An aspartate lies amid the leucines and aromatic rings of a largely hydrophobic site on a STAS/SEC14 domain-containing protein from Hyphomicrobiales. That protein is the target here, and the binder is a nanobody. All structures come from modelling, and every effect on binding is a prediction from those models, not a measurement.

Target sequence: MIEVLSAPDNIAAFRVAGTVTASDYDQIIPAIEEKLSDHEDIGILADLTGFEDMTGDALRRDLEYGLSKLGEFHRFKRAAVITDKQ

Starting nanobody: QVQLQESGGGLVQSGGSLRLSCAASRNIARYGVVGWYRQAPGNQRELVASITHLGFIKYVDSVKGRFTISRDIAENTVYLQMNSLNPEDTAVYYCKGLRLEGGDIVDYWGKGTQVTVSS

Co-folded model of the target and the binder:
Amino acid sequence: MIEVLSAPDNIAAFRVAGTVTASDYDQIIPAIEEKLSDHEDIGILADLTGFEDMTGDALRRDLEYGLSKLGEFHRFKRAAVITDKQ
Amino acid sequence: QVQLQESGGGLVQSGGSLRLSCAASRNIARYGVVGWYRQAPGNQRELVASITHLGFIKYVDSVKGRFTISRDIAENTVYLQMNSLNPEDTAVYYCKGLRLEGGDIVDYWGKGTQVTVSS
């Protein structure tokens, strides 16, 4: 399960629980693209305290999205994570 | 040719720190999951830490709290900060990236960098 979190306009923020699926990526990607449409550079913040695993289909979506953004990765200033339990 | 290149290995005393870097000769963003693996002589290569494009991170239990993986998209580099090193961390550390090639997920490995922790 993915929850989109409130964050500054140039930050795309998410809370992750359990196993990440391709359907979760279908929520994440539009949220990121909305921020990119408004800002030259954005950050990504993920609360991973509930993160357990990722499906093969979700991994494929991650790879596909990365390929679609070739030449644009400079627009992602940082990836930040919260994982205080481990 | 696309290659992953590790750097930052070396000899360090127990309790010390090292920072490993994994850079691509081309855009590292083509690698959806980038991970650090290590192999000591006579052992199988094991996952140490990994990070996805969107920043999903996993660590093996033996390094939690001591090692930190991070990704700098602007620098085209993935880092492994290793603190509180002990002799059991001695190994060759490899960077691995996953790429999507013609619909298939393909593994790519760097050449490795030696980390030696003396007691």

Numbering runs sequentially along each chain, not by an antibody scheme. The aspartate is the target's Asp62, which hydrogen-bonds to the backbone of the nanobody's His53 and Leu54 in CDR2. Nearby, the nanobody's Phe56 nestles among target residues including Val16, Tyr25 and Phe51, while CDR1 and CDR3 lie against the stretch from Leu59 to Phe73. Each round makes replacements in the parent, the best nanobody so far, and is judged against it.

The first round is p.Ile57Tyr, in CDR2, where the isoleucine rests on the target's Val81. The replacement is predicted to be neutral, and the parent stays. Tyrosine also reaches the target's Leu48 and Thr83, a reminder that added contact need not bring a computed gain.

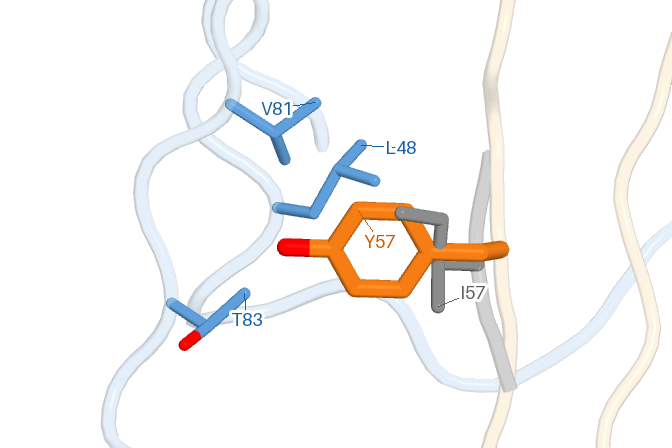
The p.Ile57Tyr replacement beside target Leu48, Val81 and Thr83, with the old side chain gray, the new one orange and target residues blue. Here and below, any dashes link polar atoms that lie close in one sampled model; some don't hold up in repeat predictions, and the text doesn't count them.

In CDR1, p.Gly32Arg replaces a glycine that only grazes the target's Asp62 and Leu63. Predicted binding is far weaker, and glycine is kept. No reliable pose emerges. Although arginine could in principle pair with the aspartate, there is probably too little room for it.

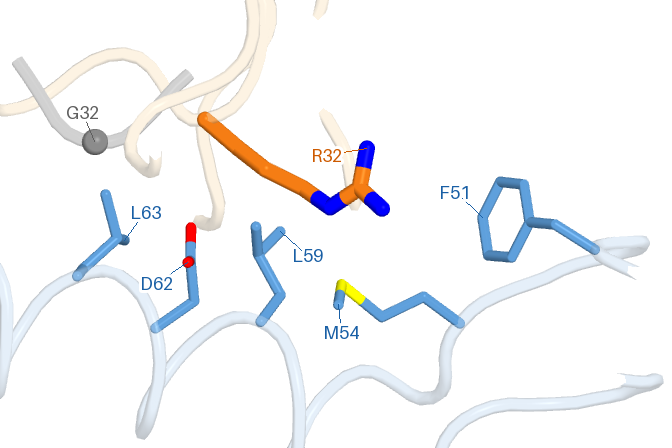
The p.Gly32Arg replacement with target Leu59, Asp62 and Leu63.

Next, p.Leu100Tyr alters a CDR3 leucine lying against the target's Leu63 and Glu64. The calculation disfavors it, so leucine remains. The pose becomes uncertain, leaving no contacts to interpret, though a rigid, polar-tipped ring may fit this helix less well.

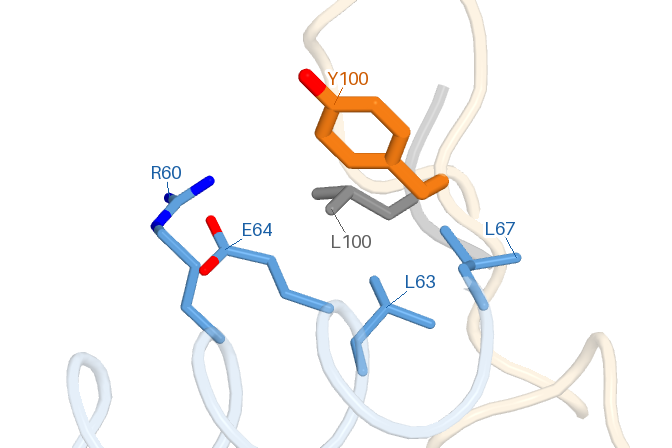
The p.Leu100Tyr replacement near target Leu63, Glu64 and Leu67.

With p.Val33Ala, CDR1 gives up a valine that presses on the target's Leu59. This variant is expected to be a stronger binder and becomes the parent. Alanine merely brushes target Leu59 and Asp62, but the nanobody's Arg30 now meets Leu67 and its Thr52 meets Asp62, while its Ile105 leaves Leu59 and Leu63. The smaller side chain may let the loops settle more comfortably.

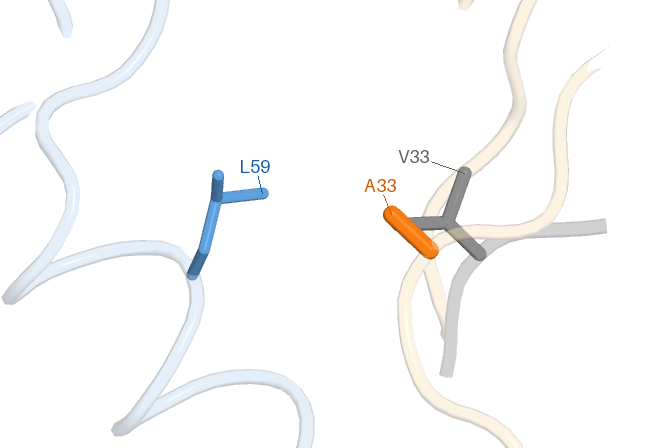
The p.Val33Ala replacement next to target Leu59.

The CDR3 replacement p.Gly103Lys affects a residue whose backbone hydrogen-bonds to the target's Arg60. Predicted binding is about the same, and the parent is retained. The bond persists, as a main-chain interaction can when the side chain changes.

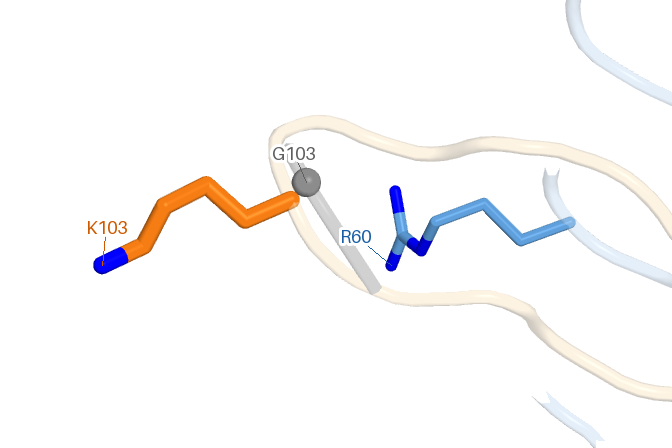
The p.Gly103Lys replacement beside target Arg60.

Back in CDR2, p.Gly55Pro changes a glycine in faint contact with the target's Leu48 and Val81. It is predicted to be deleterious and is dropped. Proline only skims those residues and Ala79, and the nanobody's new contacts with target Leu67 and Asp62 disappear. Its ring probably constrains the loop while filling little space.

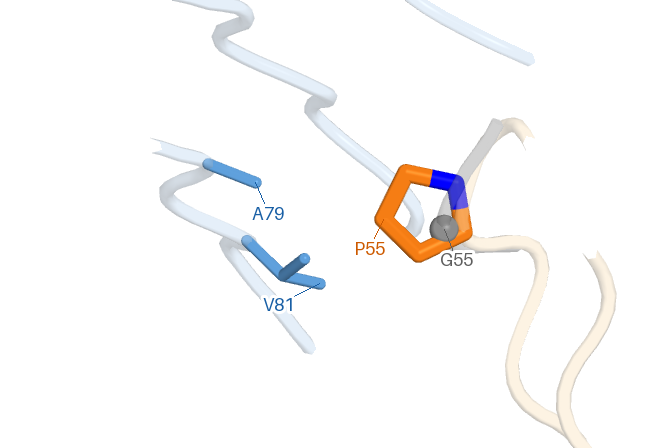
The p.Gly55Pro replacement with target Ala79 and Val81.

In p.Asp104Tyr, the CDR3 aspartate being replaced sits at the fringe of the target's Arg60. Little change in affinity is expected, so aspartate stays. Tyrosine is just as loosely engaged, suggesting that this position contributes little.

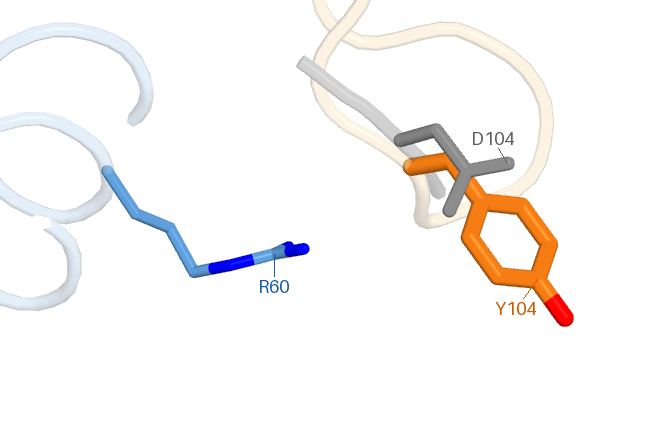
The p.Asp104Tyr replacement near target Arg60.

The following round, p.Gly55Trp, returns to the glycine that lightly touches target Leu48 and Val81. The replacement is expected to enhance affinity and is carried forward. Tryptophan contacts the target's Ile44, Phe76, Lys77, Arg78 and Val81, and the nanobody's His53 gains another hydrogen bond to Asp62 and a contact with Leu63. The broad indole apparently covers a hydrophobic surface that neither glycine nor proline could fill.

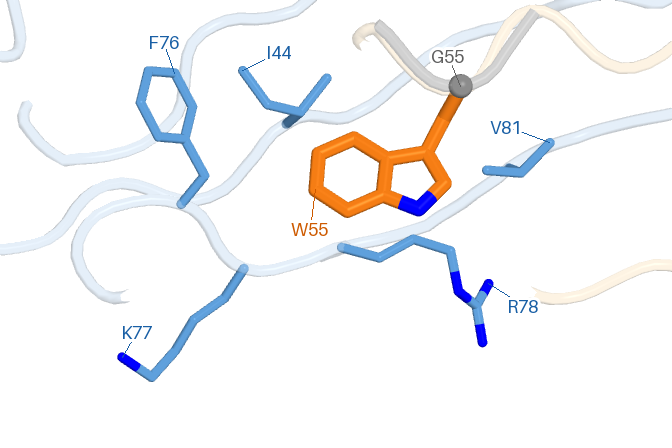
The p.Gly55Trp replacement among target Ile44, Phe76, Lys77, Arg78 and Val81.

The pair p.Thr52Lys/p.Leu98Tyr changes a CDR2 threonine touching the target's Met54 and Asp62 and a CDR3 leucine touching its Leu59. The variant is expected to be a much weaker binder and is discarded. It has no dependable pose. Both side chains grow, so crowding is plausible, but their effects cannot be separated.

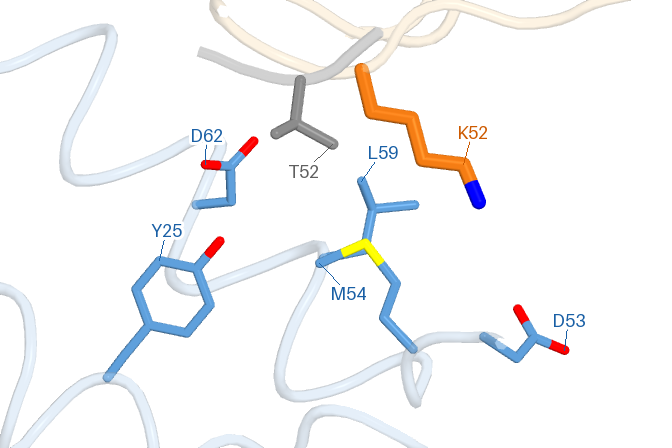
The p.Thr52Lys replacement with target Met54, Leu59 and Asp62.

At the center of the site, p.His53Asn replaces a histidine that hydrogen-bonds to the target's Asp62 and lies against Leu63, Gly66 and Phe73. Predicted binding is weaker, and histidine stays. Asparagine preserves the hydrogen bonds but loses Leu63 and Phe73, which suggests that the ring's packing matters alongside its polarity.

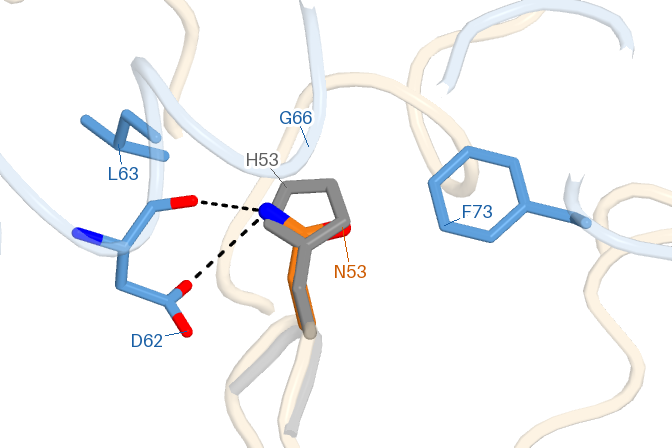
The p.His53Asn replacement with target Asp62, Leu63, Gly66 and Phe73.

Then comes p.Ala33Phe/p.Tyr59Ser. The alanine is in slight contact with target Leu59 and Asp62, while the CDR2 tyrosine has no consistent partner. The calculation strongly disfavors the pair, which is set aside. Phenylalanine reaches target Leu59 and serine makes no lasting contact, but the nanobody's His53 loses a hydrogen bond to Asp62. Bulk at position 33 may push the loops out of place, although the serine could also contribute.

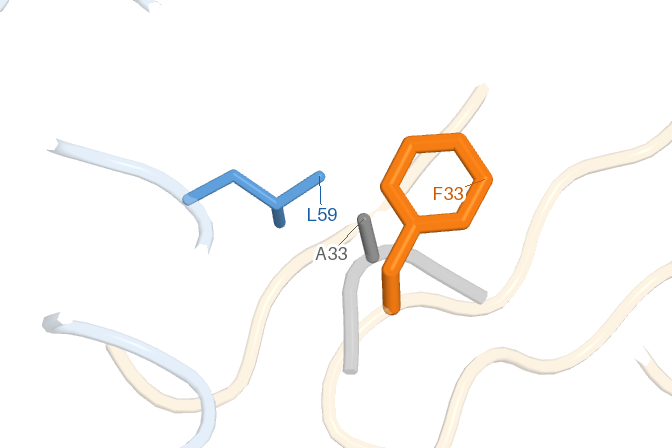
The p.Ala33Phe replacement against target Leu59.

A single replacement, p.Thr52Tyr, revisits the threonine beside target Met54 and Asp62. It is expected to reduce affinity and is not adopted. Tyrosine adds the target's Phe51 and Leu59, yet the nanobody's Leu54 slips from Ile32 and its Arg30 from Leu67. The ring seems to make room at its neighbors' expense.

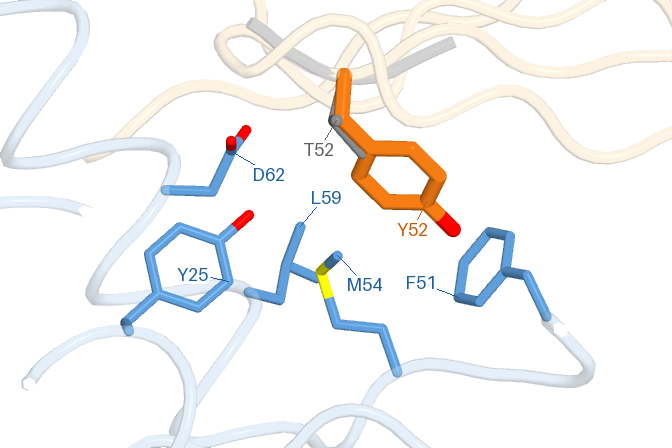
The p.Thr52Tyr replacement among target Phe51, Met54, Leu59 and Asp62.

With p.Leu54Phe, the residue changed is a CDR2 leucine that sits against the target's Tyr25, Ile32 and Tyr65 and bonds to Asp62 through its backbone. This is predicted to be deleterious, so leucine is retained. Phenylalanine keeps target Tyr65 and finds Phe76, but loses Tyr25, Ile32 and the hydrogen bond. Shape, more than hydrophobicity alone, appears to count here.

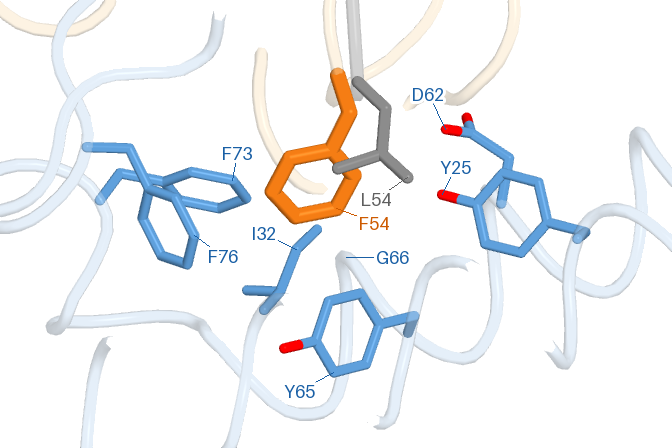
The p.Leu54Phe replacement with target Tyr25, Ile32, Asp62, Tyr65 and Phe76.

In CDR1, p.Ala29Ile/p.Arg30Glu changes an alanine touching the target's Phe73 and an arginine lying along its Leu67 and Leu70. The pair is predicted to be beneficial and forms the new parent. Isoleucine spans target Gly66, Leu70 and Phe73, glutamate keeps both leucine contacts, and the nanobody's Asn27 joins in at Leu70. Fuller hydrophobic coverage is a plausible reason, but neither replacement is tested alone.

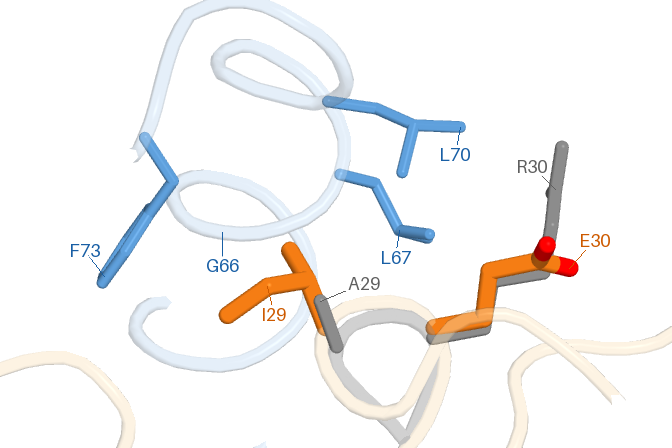
The p.Ala29Ile/p.Arg30Glu replacements with target Gly66, Leu67, Leu70 and Phe73.

The same loop receives p.Asn27Leu/p.Glu30Pro, where both old residues touch the target's Leu70 and the glutamate also touches Leu67. Predicted binding is much weaker, and the parent stands. Neither new residue holds a contact, and the nanobody's Ile29 loses Gly66, Leu70 and Phe73. The loop seems to peel away, though either replacement could be responsible.

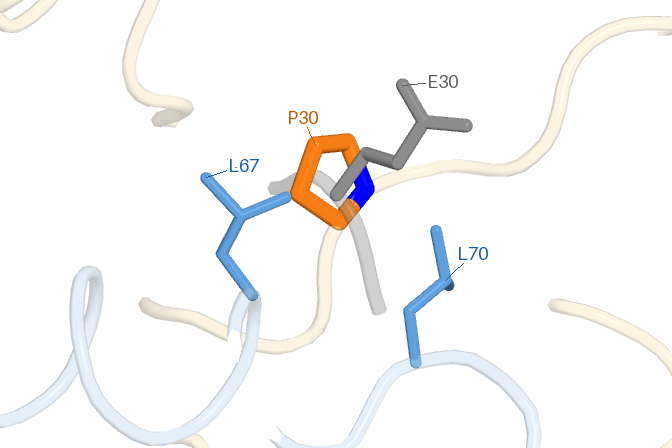
The p.Glu30Pro replacement near target Leu67 and Leu70.

Next, p.Thr52Ser removes a methyl group from the threonine that contacts target Met54 and Asp62. The calculation finds little difference, and threonine stays. Serine touches these residues and Tyr25 only lightly. The nanobody's Leu54 loses its backbone bond to Asp62, while its Trp55 and Phe56 gain contacts that may compensate. Position 52 appears to tolerate shrinking better than growth.

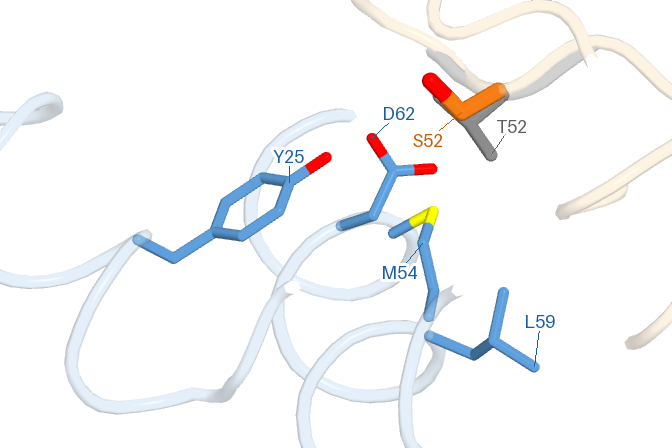
The p.Thr52Ser replacement with target Tyr25, Met54 and Asp62.

In p.Glu30Phe, an aromatic ring takes the place of the glutamate lying on target Leu67 and Leu70. This is expected to reduce affinity sharply and is rejected. Phenylalanine finds no stable partner, and the nanobody's Asn27 loses Leu70 and its Ile29 loses Gly66. Arginine and glutamate both hold this spot, perhaps because a flexible chain can rest on the leucines while its charged tip stays in water.

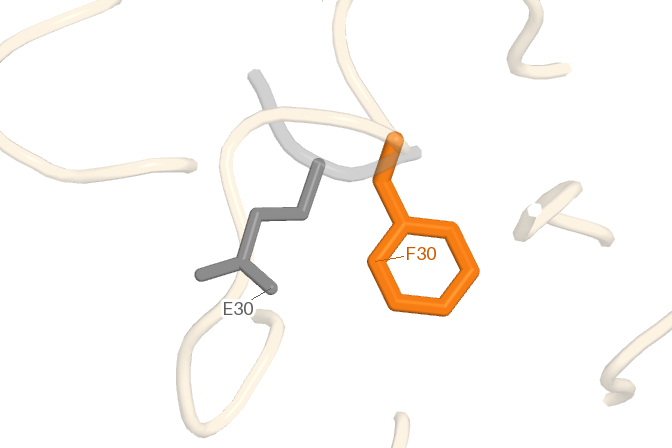
The p.Glu30Phe replacement, with the old binder laid onto the new pose and no target residue close enough to draw.

The CDR3 replacement p.Leu100Glu changes a leucine that now rests on the target's Leu63 and Leu67. The variant is expected to be a weaker binder, so leucine is kept. Glutamate gives up that packing and brings its negative charge close to the target's Glu64. Together with the tyrosine result, this points to a preference for an aliphatic side chain.

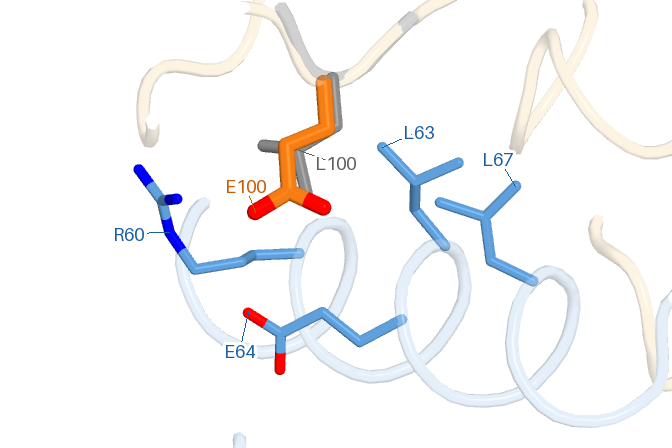
The p.Leu100Glu replacement near target Leu63, Glu64 and Leu67.

In CDR2, p.Leu54Phe/p.Trp55Gly changes the leucine engaging target Tyr25, Ile32, Asp62 and Tyr65, and the tryptophan covering Ile44, Phe73, Phe76, Ala79 and Val81. The pair is predicted to be strongly deleterious and is not taken up. No trustworthy pose is found. Each change runs against an earlier round, so both probably contribute.

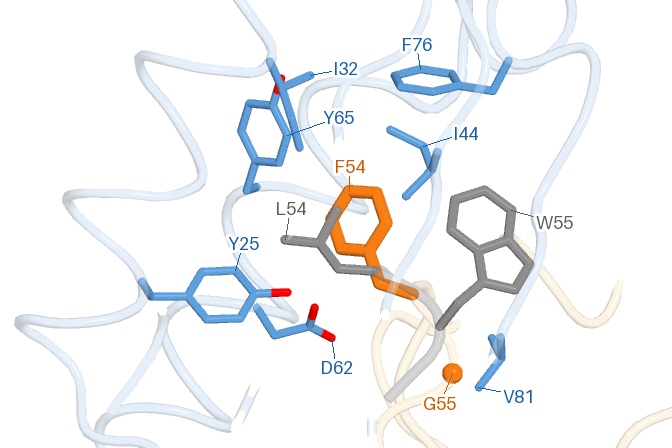
The p.Leu54Phe/p.Trp55Gly replacements with target Tyr25, Ile32, Ile44, Tyr65, Phe76 and Val81.

The best design overall carries p.Ala29Ile/p.Arg30Glu/p.Val33Ala/p.Gly55Trp. Its interface is modelled with confidence, and its predicted binding is far stronger than that of the starting nanobody.

Final nanobody: QVQLQESGGGLVQSGGSLRLSCAASRNIIEYGAVGWYRQAPGNQRELVASITHLWFIKYVDSVKGRFTISRDIAENTVYLQMNSLNPEDTAVYYCKGLRLEGGDIVDYWGKGTQVTVSS

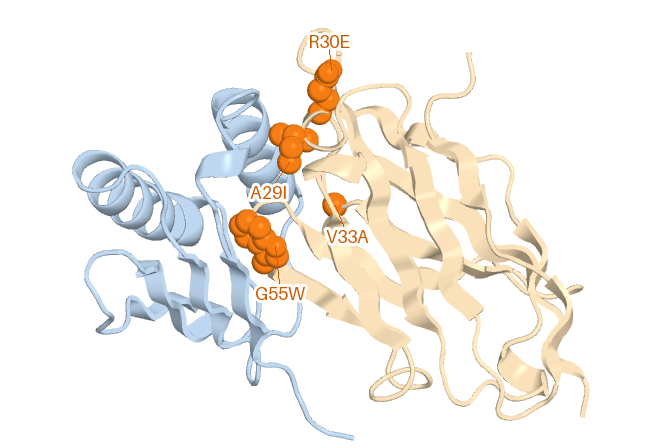
The final complex, with the target pale blue, the binder pale orange and side chains that differ from the start as orange spheres.

For this target, the predictions favor a CDR2 that surrounds Asp62 with hydrogen bonds and well-fitted packing. In the nanobody, that means histidine at 53 for both jobs, leucine at 54, and a large aromatic at 55 to cover the target's Ile44, Phe76 and Val81. The nanobody's Phe56 is extensively packed and its Lys58 forms a salt bridge with target Asp53, though neither is varied. On the flanks, the models favor isoleucine at 29 together with a flexible, charged residue at 30, against the target's Leu67, Leu70 and Phe73, and leucine at 100 against its Leu63 and Leu67.

The calculations also favor small residues at nanobody positions 32, 33 and 52, while 57, 103 and 104 are indifferent to the replacements tried. They argue against proline at 55, phenylalanine at 30 or 54, and tyrosine or a negative charge at 100. Added bulk is predicted to help where there is open hydrophobic surface to cover, and to cost affinity where it displaces neighbors that already fit.